Interviewer: The target is an orphan protein from an unclassified Marinomonas: MFSLGCAYRHAKTVFILPTPPKGEYLVDPNGHLNQPCVADIIAQDGNHWRKILTIMAKLTAGKMDWREYRDTRLIQESECVLFQMPEYLDQDKRYYVCGGQMQSLVKETRDFIQLDEKGLIKVDQNLIFCPYPDYRQFPNKLIDLNLAYLNQVLENK

The starting design is an 83-residue minibinder: GLSPEERRIIDRFKYFASKKRALRAIIRAGPNSPAGQLAKIRLYEVQQAQIETEEKEQEEGVEYSPEEIRIGTALDAADIADQ

Predicted structure:
Amino acid sequence: MFSLGCAYRHAKTVFILPTPPKGEYLVDPNGHLNQPCVADIIAQDGNHWRKILTIMAKLTAGKMDWREYRDTRLIQESECVLFQMPEYLDQDKRYYVCGGQMQSLVKETRDFIQLDEKGLIKVDQNLIFCPYPDYRQFPNKLIDLNLAYLNQVLENK
Amino acid sequence: GLSPEERRIIDRFKYFASKKRALRAIIRAGPNSPAGQLAKIRLYEVQQAQIETEEKEQEEGVEYSPEEIRIGTALDAADIADQ
Repeated sequence: MFSLGCAYRHAKTVFILPTPPKGEYLVDPNGHLNQPCVADIIAQDGNHWRKILTIMAKLTAGKMDWREYRDTRLIQESECVLFQMPEYLDQDKRYYVCGGQMQSLVKETRDFIQLDEKGLIKVDQNLIFCPYPDYRQFPNKLIDLNLAYLNQVLENK
Repeated sequence: GLSPEERRIIDRFKYFASKKRALRAIIRAGPNSPAGQLAKIRLYEVQQAQIETEEKEQEEGVEYSPEEIRIGTALDAADIADQ
């Protein structure tokens, strides 16, 4: 399975998106170190992908400043993007299924916990349904709800 | 006066128009001509201003109506097609 960023088998966080960037950044399943620089993606694929990568960084930076995380760490070792649903979900990975198109591909019945009133972010174990990573659809308010939930889950371990 | 939402929508259309105007200027002048180089600088400036505006809206927690989301999505799709 080809991915944007680190190889899928190494990723701890997986984003599922409908459309890949135009540049040739995809990594084969064997995890060869063809490490796309985030700066190169932004330069070649523009502001649309800059916003996607920014939201990914805000979701994954932890305590690090998200801008520093985006520019130096994102998708290098721990995160990847897939453009199709994997056949099976790995319980050791966290999955963000972004937008209605990709979410419609999840056929099995899920027992989601809604994080927001409208159900724009909802979670079943390691599977997260969230908006497409665009600023108008996935604002900081929803990002913060997701992070608060994950922090609460970690504290209760 | 215009509401904040109406202003943002108008400003987004102005951005799109300014970007297209700069791209056309590059094509008309030739990208390696002095005028083409100035148009490339203008394009960069227009794009950087929009990036800063979007980051500020995100940090301020602006809430977008369904209509503003629909318009923004349509303009983003047009922008991607022009790449």

Where do they meet?

Designer: At a largely basic patch, where the target's N47, H48, R50 and K51 sit on a helix beside a loop carrying D134, Y135 and R136. The binder engages it mainly through helices 2 and 3. Every structure and outcome here is computed by prediction, and none is measured in an assay.

Interviewer: What happens with E55M and Q58R, on binder helix 2?

Designer: This mutant is expected to be a much weaker binder. E55 forms a salt bridge with target R50, while Q58 meets target Y135 and N140. The mutant cannot be placed reliably, so its contacts are unknown.

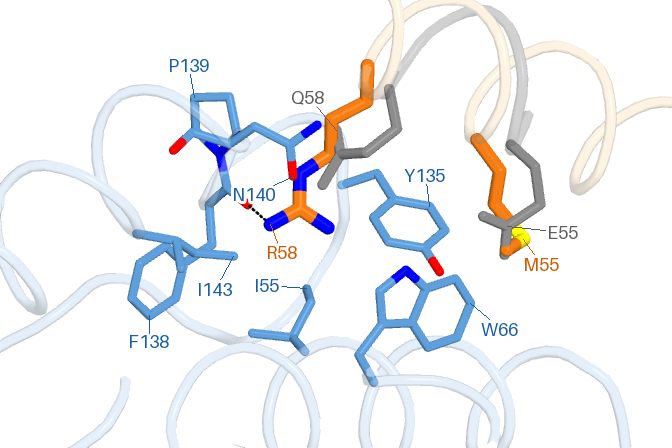
Binder Q58R and E55M near target W66, Y135 and N140, with old side chains gray, new ones orange and target residues blue. These views use one predicted model apiece and draw its polar contacts as dashes; a bond that most other predictions lack is treated as absent in the text.

Interviewer: And I10V, on helix 1, with Q58E?

Designer: The pair is predicted to improve binding, and this mutant becomes the parent sequence. E58 still rests against target Y135 but loses a backbone hydrogen bond with target N140, and binder Y64 now also reaches that tyrosine. Position 10 has no steady contact either way. Neither mutation can be credited alone.

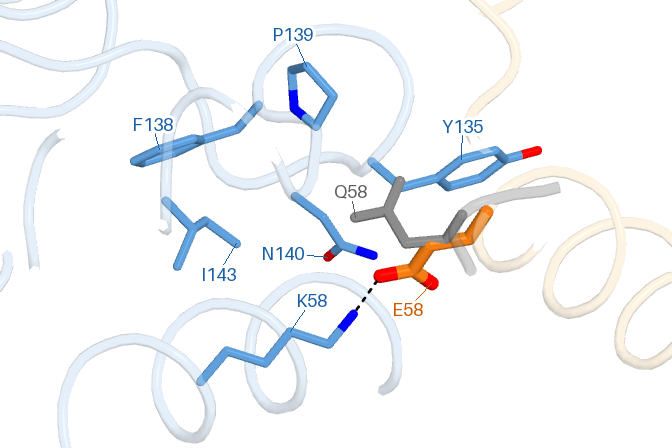
Binder Q58E near target K58, Y135 and N140.

Interviewer: What about I51M and E54F, on helix 2?

Designer: They are expected to hurt. M51 keeps the isoleucine's contacts with target N47 and R50 and adds target K51. F54 lies against target Y135 and R136, giving up a hydrogen bond to target N47 and salt bridges to target R50 and K51. Either mutation could be responsible.

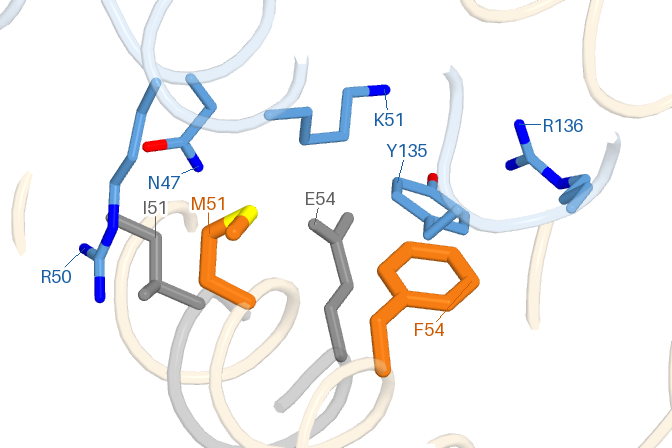
Binder E54F and I51M near target N47, R50, K51 and Y135.

Interviewer: How do D76Y and I80E fare, on helix 3?

Designer: They are predicted to impair binding severely, and no trustworthy arrangement emerges. In the parent sequence, D76 pairs with target K51 and R136, and I80 sits against target H48. Losing the acid or burying a new charge could explain it.

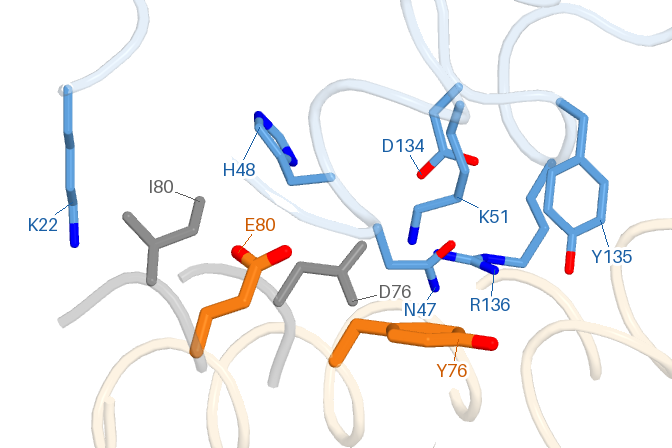
Binder D76Y and I80E near target K22, H48, K51 and R136.

Interviewer: And E57I, on helix 2, with D76P?

Designer: Expect a far weaker binder, again with no reliable placement. E57 only grazes target Y135. Proline removes the charge behind D76's salt bridges and tends to break helices, making it the likelier cause.

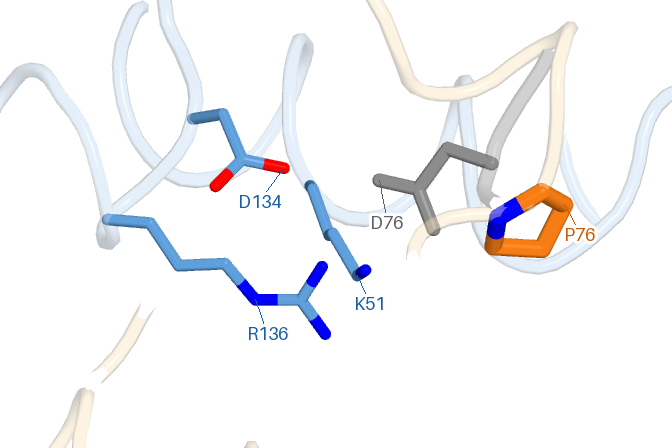
Binder D76P near target K51, D134 and R136.

Interviewer: What does E54Y do alone?

Designer: It is predicted to diminish binding sharply. The tyrosine stays against target Y135 but loses the glutamate's polar links to target N47, R50 and K51. As with phenylalanine, a large ring may fit this spot poorly.

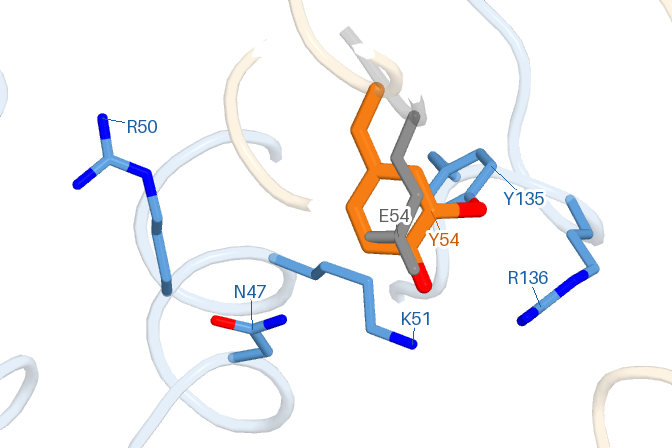
Binder E54Y near target N47, R50, K51 and Y135.

Interviewer: And K14R, on helix 1?

Designer: Predicted binding is about the same. Neither side chain holds a steady contact with the target, and the parent sequence keeps K14.

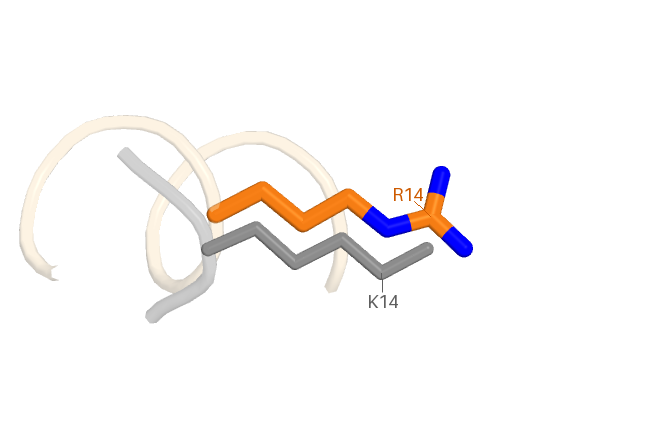
Binder K14R, with no target residue close enough to draw.

Interviewer: What about E54V?

Designer: It is expected to make little difference, so E54 stays. Valine also gives up the polar links, but nestles against target K51 and Y135, while binder E58 gains a backbone hydrogen bond with target K58. This suggests that the aromatics suffer from their bulk more than from the missing charge.

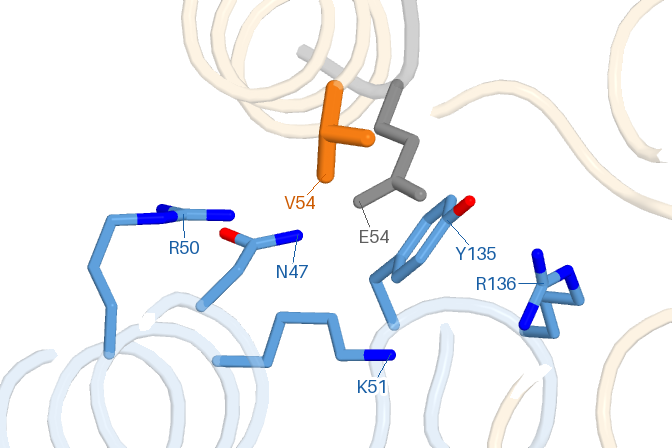
Binder E54V near target R50, K51 and Y135.

Interviewer: How about F13M on helix 1 with Q50E on helix 2?

Designer: Together they are predicted to boost binding greatly, and both enter the parent sequence. Neither old residue has a steady contact, whereas M13 brushes target R136 and E50 brushes target N47. Such light contacts don't explain so large a gain, though extra negative charge may suit the basic site.

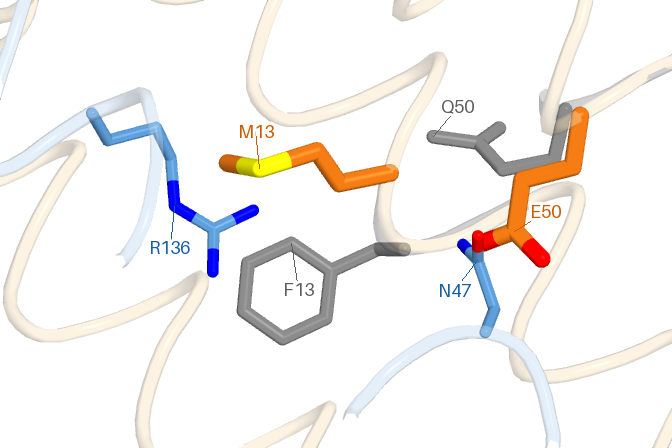
Binder F13M and Q50E near target N47 and R136, with the old binder laid onto the new pose.

Interviewer: What follows from E55K with I69K, on helix 3?

Designer: A much weaker binder is expected. E55 now pairs with target R50 and R67, while K55 merely leans on R50. I69 lies against target R136 and Q137, and K69 keeps only the first. Both lysines bring positive charge close to target arginines, which probably repel them.

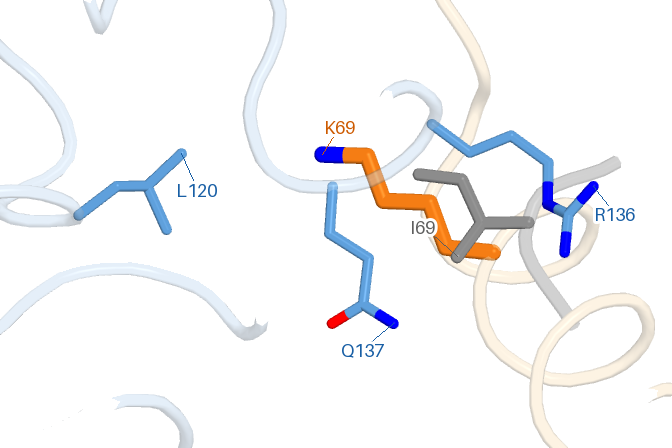
Binder I69K near target L120, R136 and Q137.

Interviewer: And E50F with D76E?

Designer: They are expected to hurt badly, and the contacts don't show why. E76 keeps the salt bridges to target K51 and R136 and adds a hydrogen bond to target H48. F50 skims target N47, as E50 does. The lost charge at 50 or the longer acid at 76 might matter.

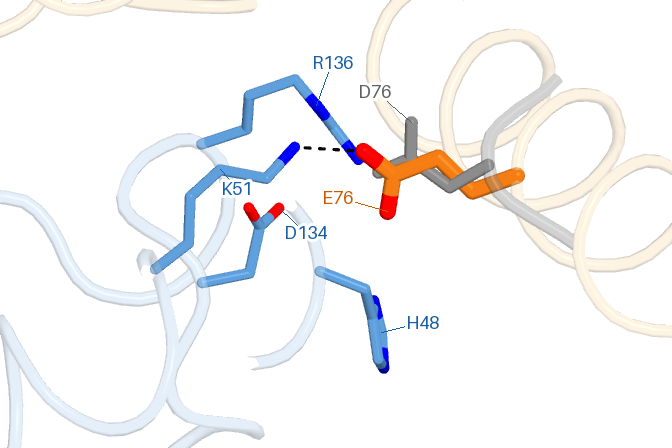
Binder D76E near target H48, K51, D134 and R136.

Interviewer: What about E58Q, which restores the starting residue?

Designer: It is predicted to improve binding and is carried forward. A salt bridge with target K58 becomes a hydrogen bond, and Q58 fits against target Y135 and N140 while hydrogen bonding to the backbone of target F138. An amide can donate hydrogen bonds, unlike a carboxylate, which may be the advantage. The earlier gain with Q58E could therefore reflect I10V or the different surrounding sequence.

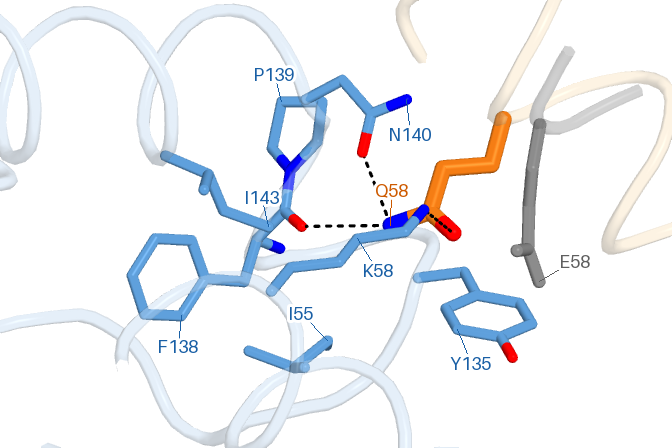
Binder E58Q near target K58, Y135, F138 and N140.

Interviewer: And I69E with Q83Y, at the binder's C-terminus?

Designer: That mutant is predicted to impair binding heavily. E69 hardly reaches target R136, where I69 covers target R136 and Q137. Y83 loses the glutamine's faint contacts with target K22 and D45. I suspect the lost packing at 69, which a complementary charge apparently cannot replace.

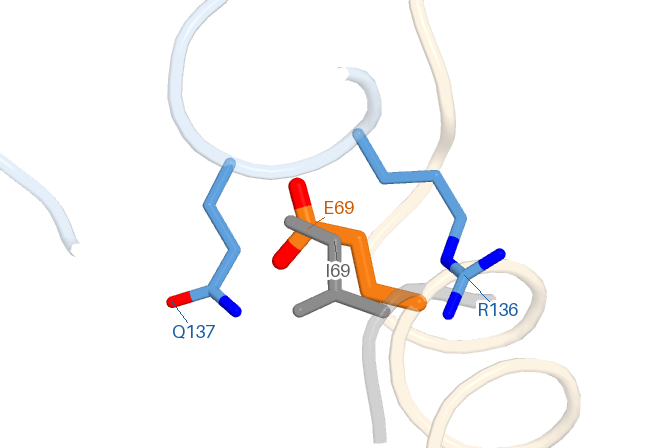
Binder I69E near target R136 and Q137.

Interviewer: What do E55V and I69A do?

Designer: They are predicted to diminish binding greatly. E55 has a salt bridge to target R50 and a hydrogen bond to target Y135, but V55 only grazes that arginine. A69 scarcely reaches target R136 and Q137. Both replacements seem too short, although their effects cannot be separated.

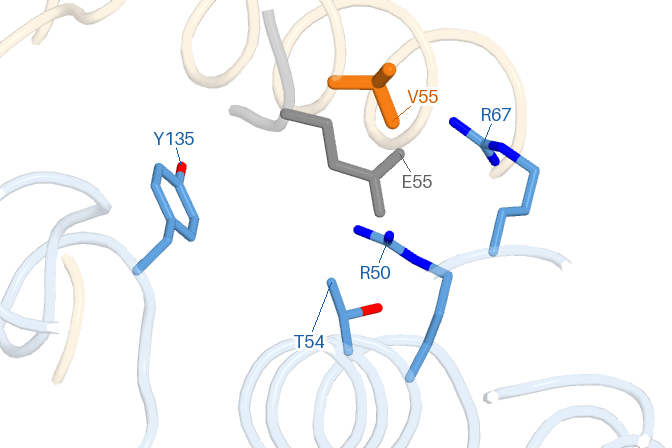
Binder E55V near target R50, R67 and Y135.

Interviewer: And Q48H with E55Y, both on helix 2?

Designer: This is expected to be a far weaker binder. Binder position 48 loses its light touch on target R50. Y55 hydrogen bonds to target T54 and R70 and lies against target W66 and Y135, but the salt bridge to target R50 is gone. Binder Q58 also loses target F138 and N140, and binder E59 loses target K58. Those losses may outweigh the gains.

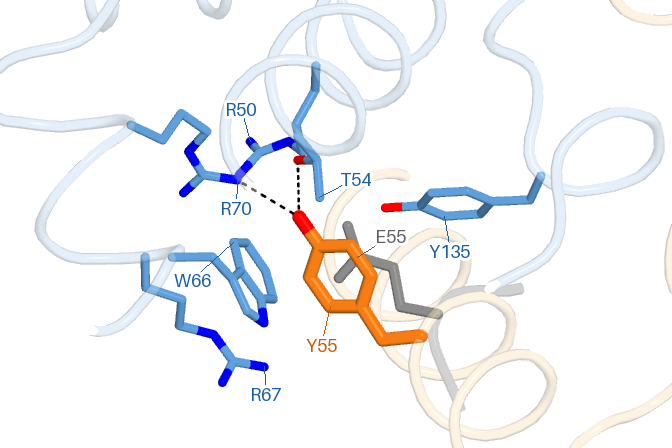
Binder E55Y near target R50, T54, W66, R70 and Y135.

Interviewer: What about Y64F in the binder's loop with T73V on helix 3?

Designer: They are expected to hurt. F64 rests on target R136 as the tyrosine does, while V73 keeps a faint contact with target Q137 and loses one with target R136. These small differences explain little, though binder I51 also slips away from target N47 and K51.

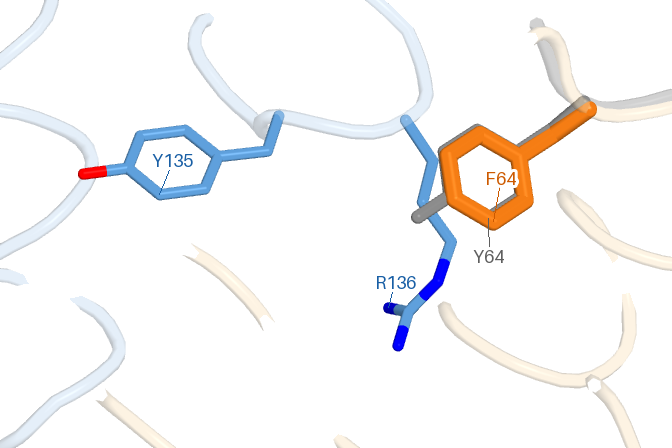
Binder Y64F near target Y135 and R136.

Interviewer: Which design comes out best overall?

Designer: The parent sequence after E58Q, which is expected to be a much stronger binder than the start and has a confidently predicted interface. Its net mutations are I10V, F13M and Q50E: GLSPEERRIVDRMKYFASKKRALRAIIRAGPNSPAGQLAKIRLYEVQQAEIETEEKEQEEGVEYSPEEIRIGTALDAADIADQ

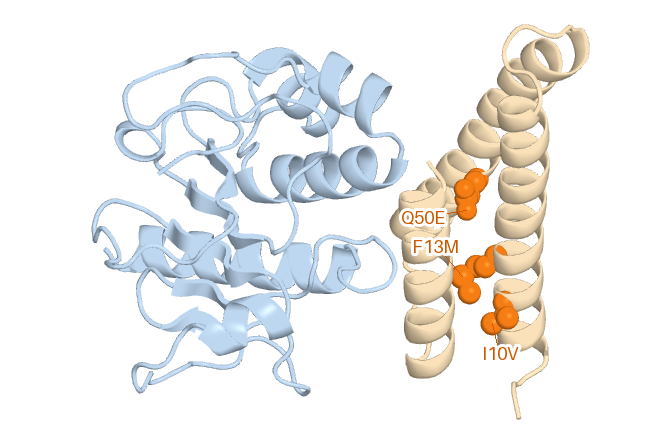
The whole final complex, with the target pale blue, the binder pale orange and side chains that differ from the start as orange spheres.

Interviewer: So what does this target want from a binder?

Designer: The predictions favor acids facing its basic residues: binder E55 at target R50, and binder D76 at target K51 and R136. Binder E59 and E63 add modelled salt bridges to target K58 and K141. The predictions also favor packing around target R136, supplied by binder M13, Y64 and I69, with binder I51 and I80 against the target helix. In the final setting they prefer glutamine to glutamate at binder position 58, and they favor M13 and E50 as a pair. Binder position 54 accepts glutamate or compact valine.

They disfavor aromatics at binder position 54, replacing E55 or D76, and charged or very small residues at 69. The advice on 55, 69 and 76 rests on double mutants, so each position's own share is uncertain.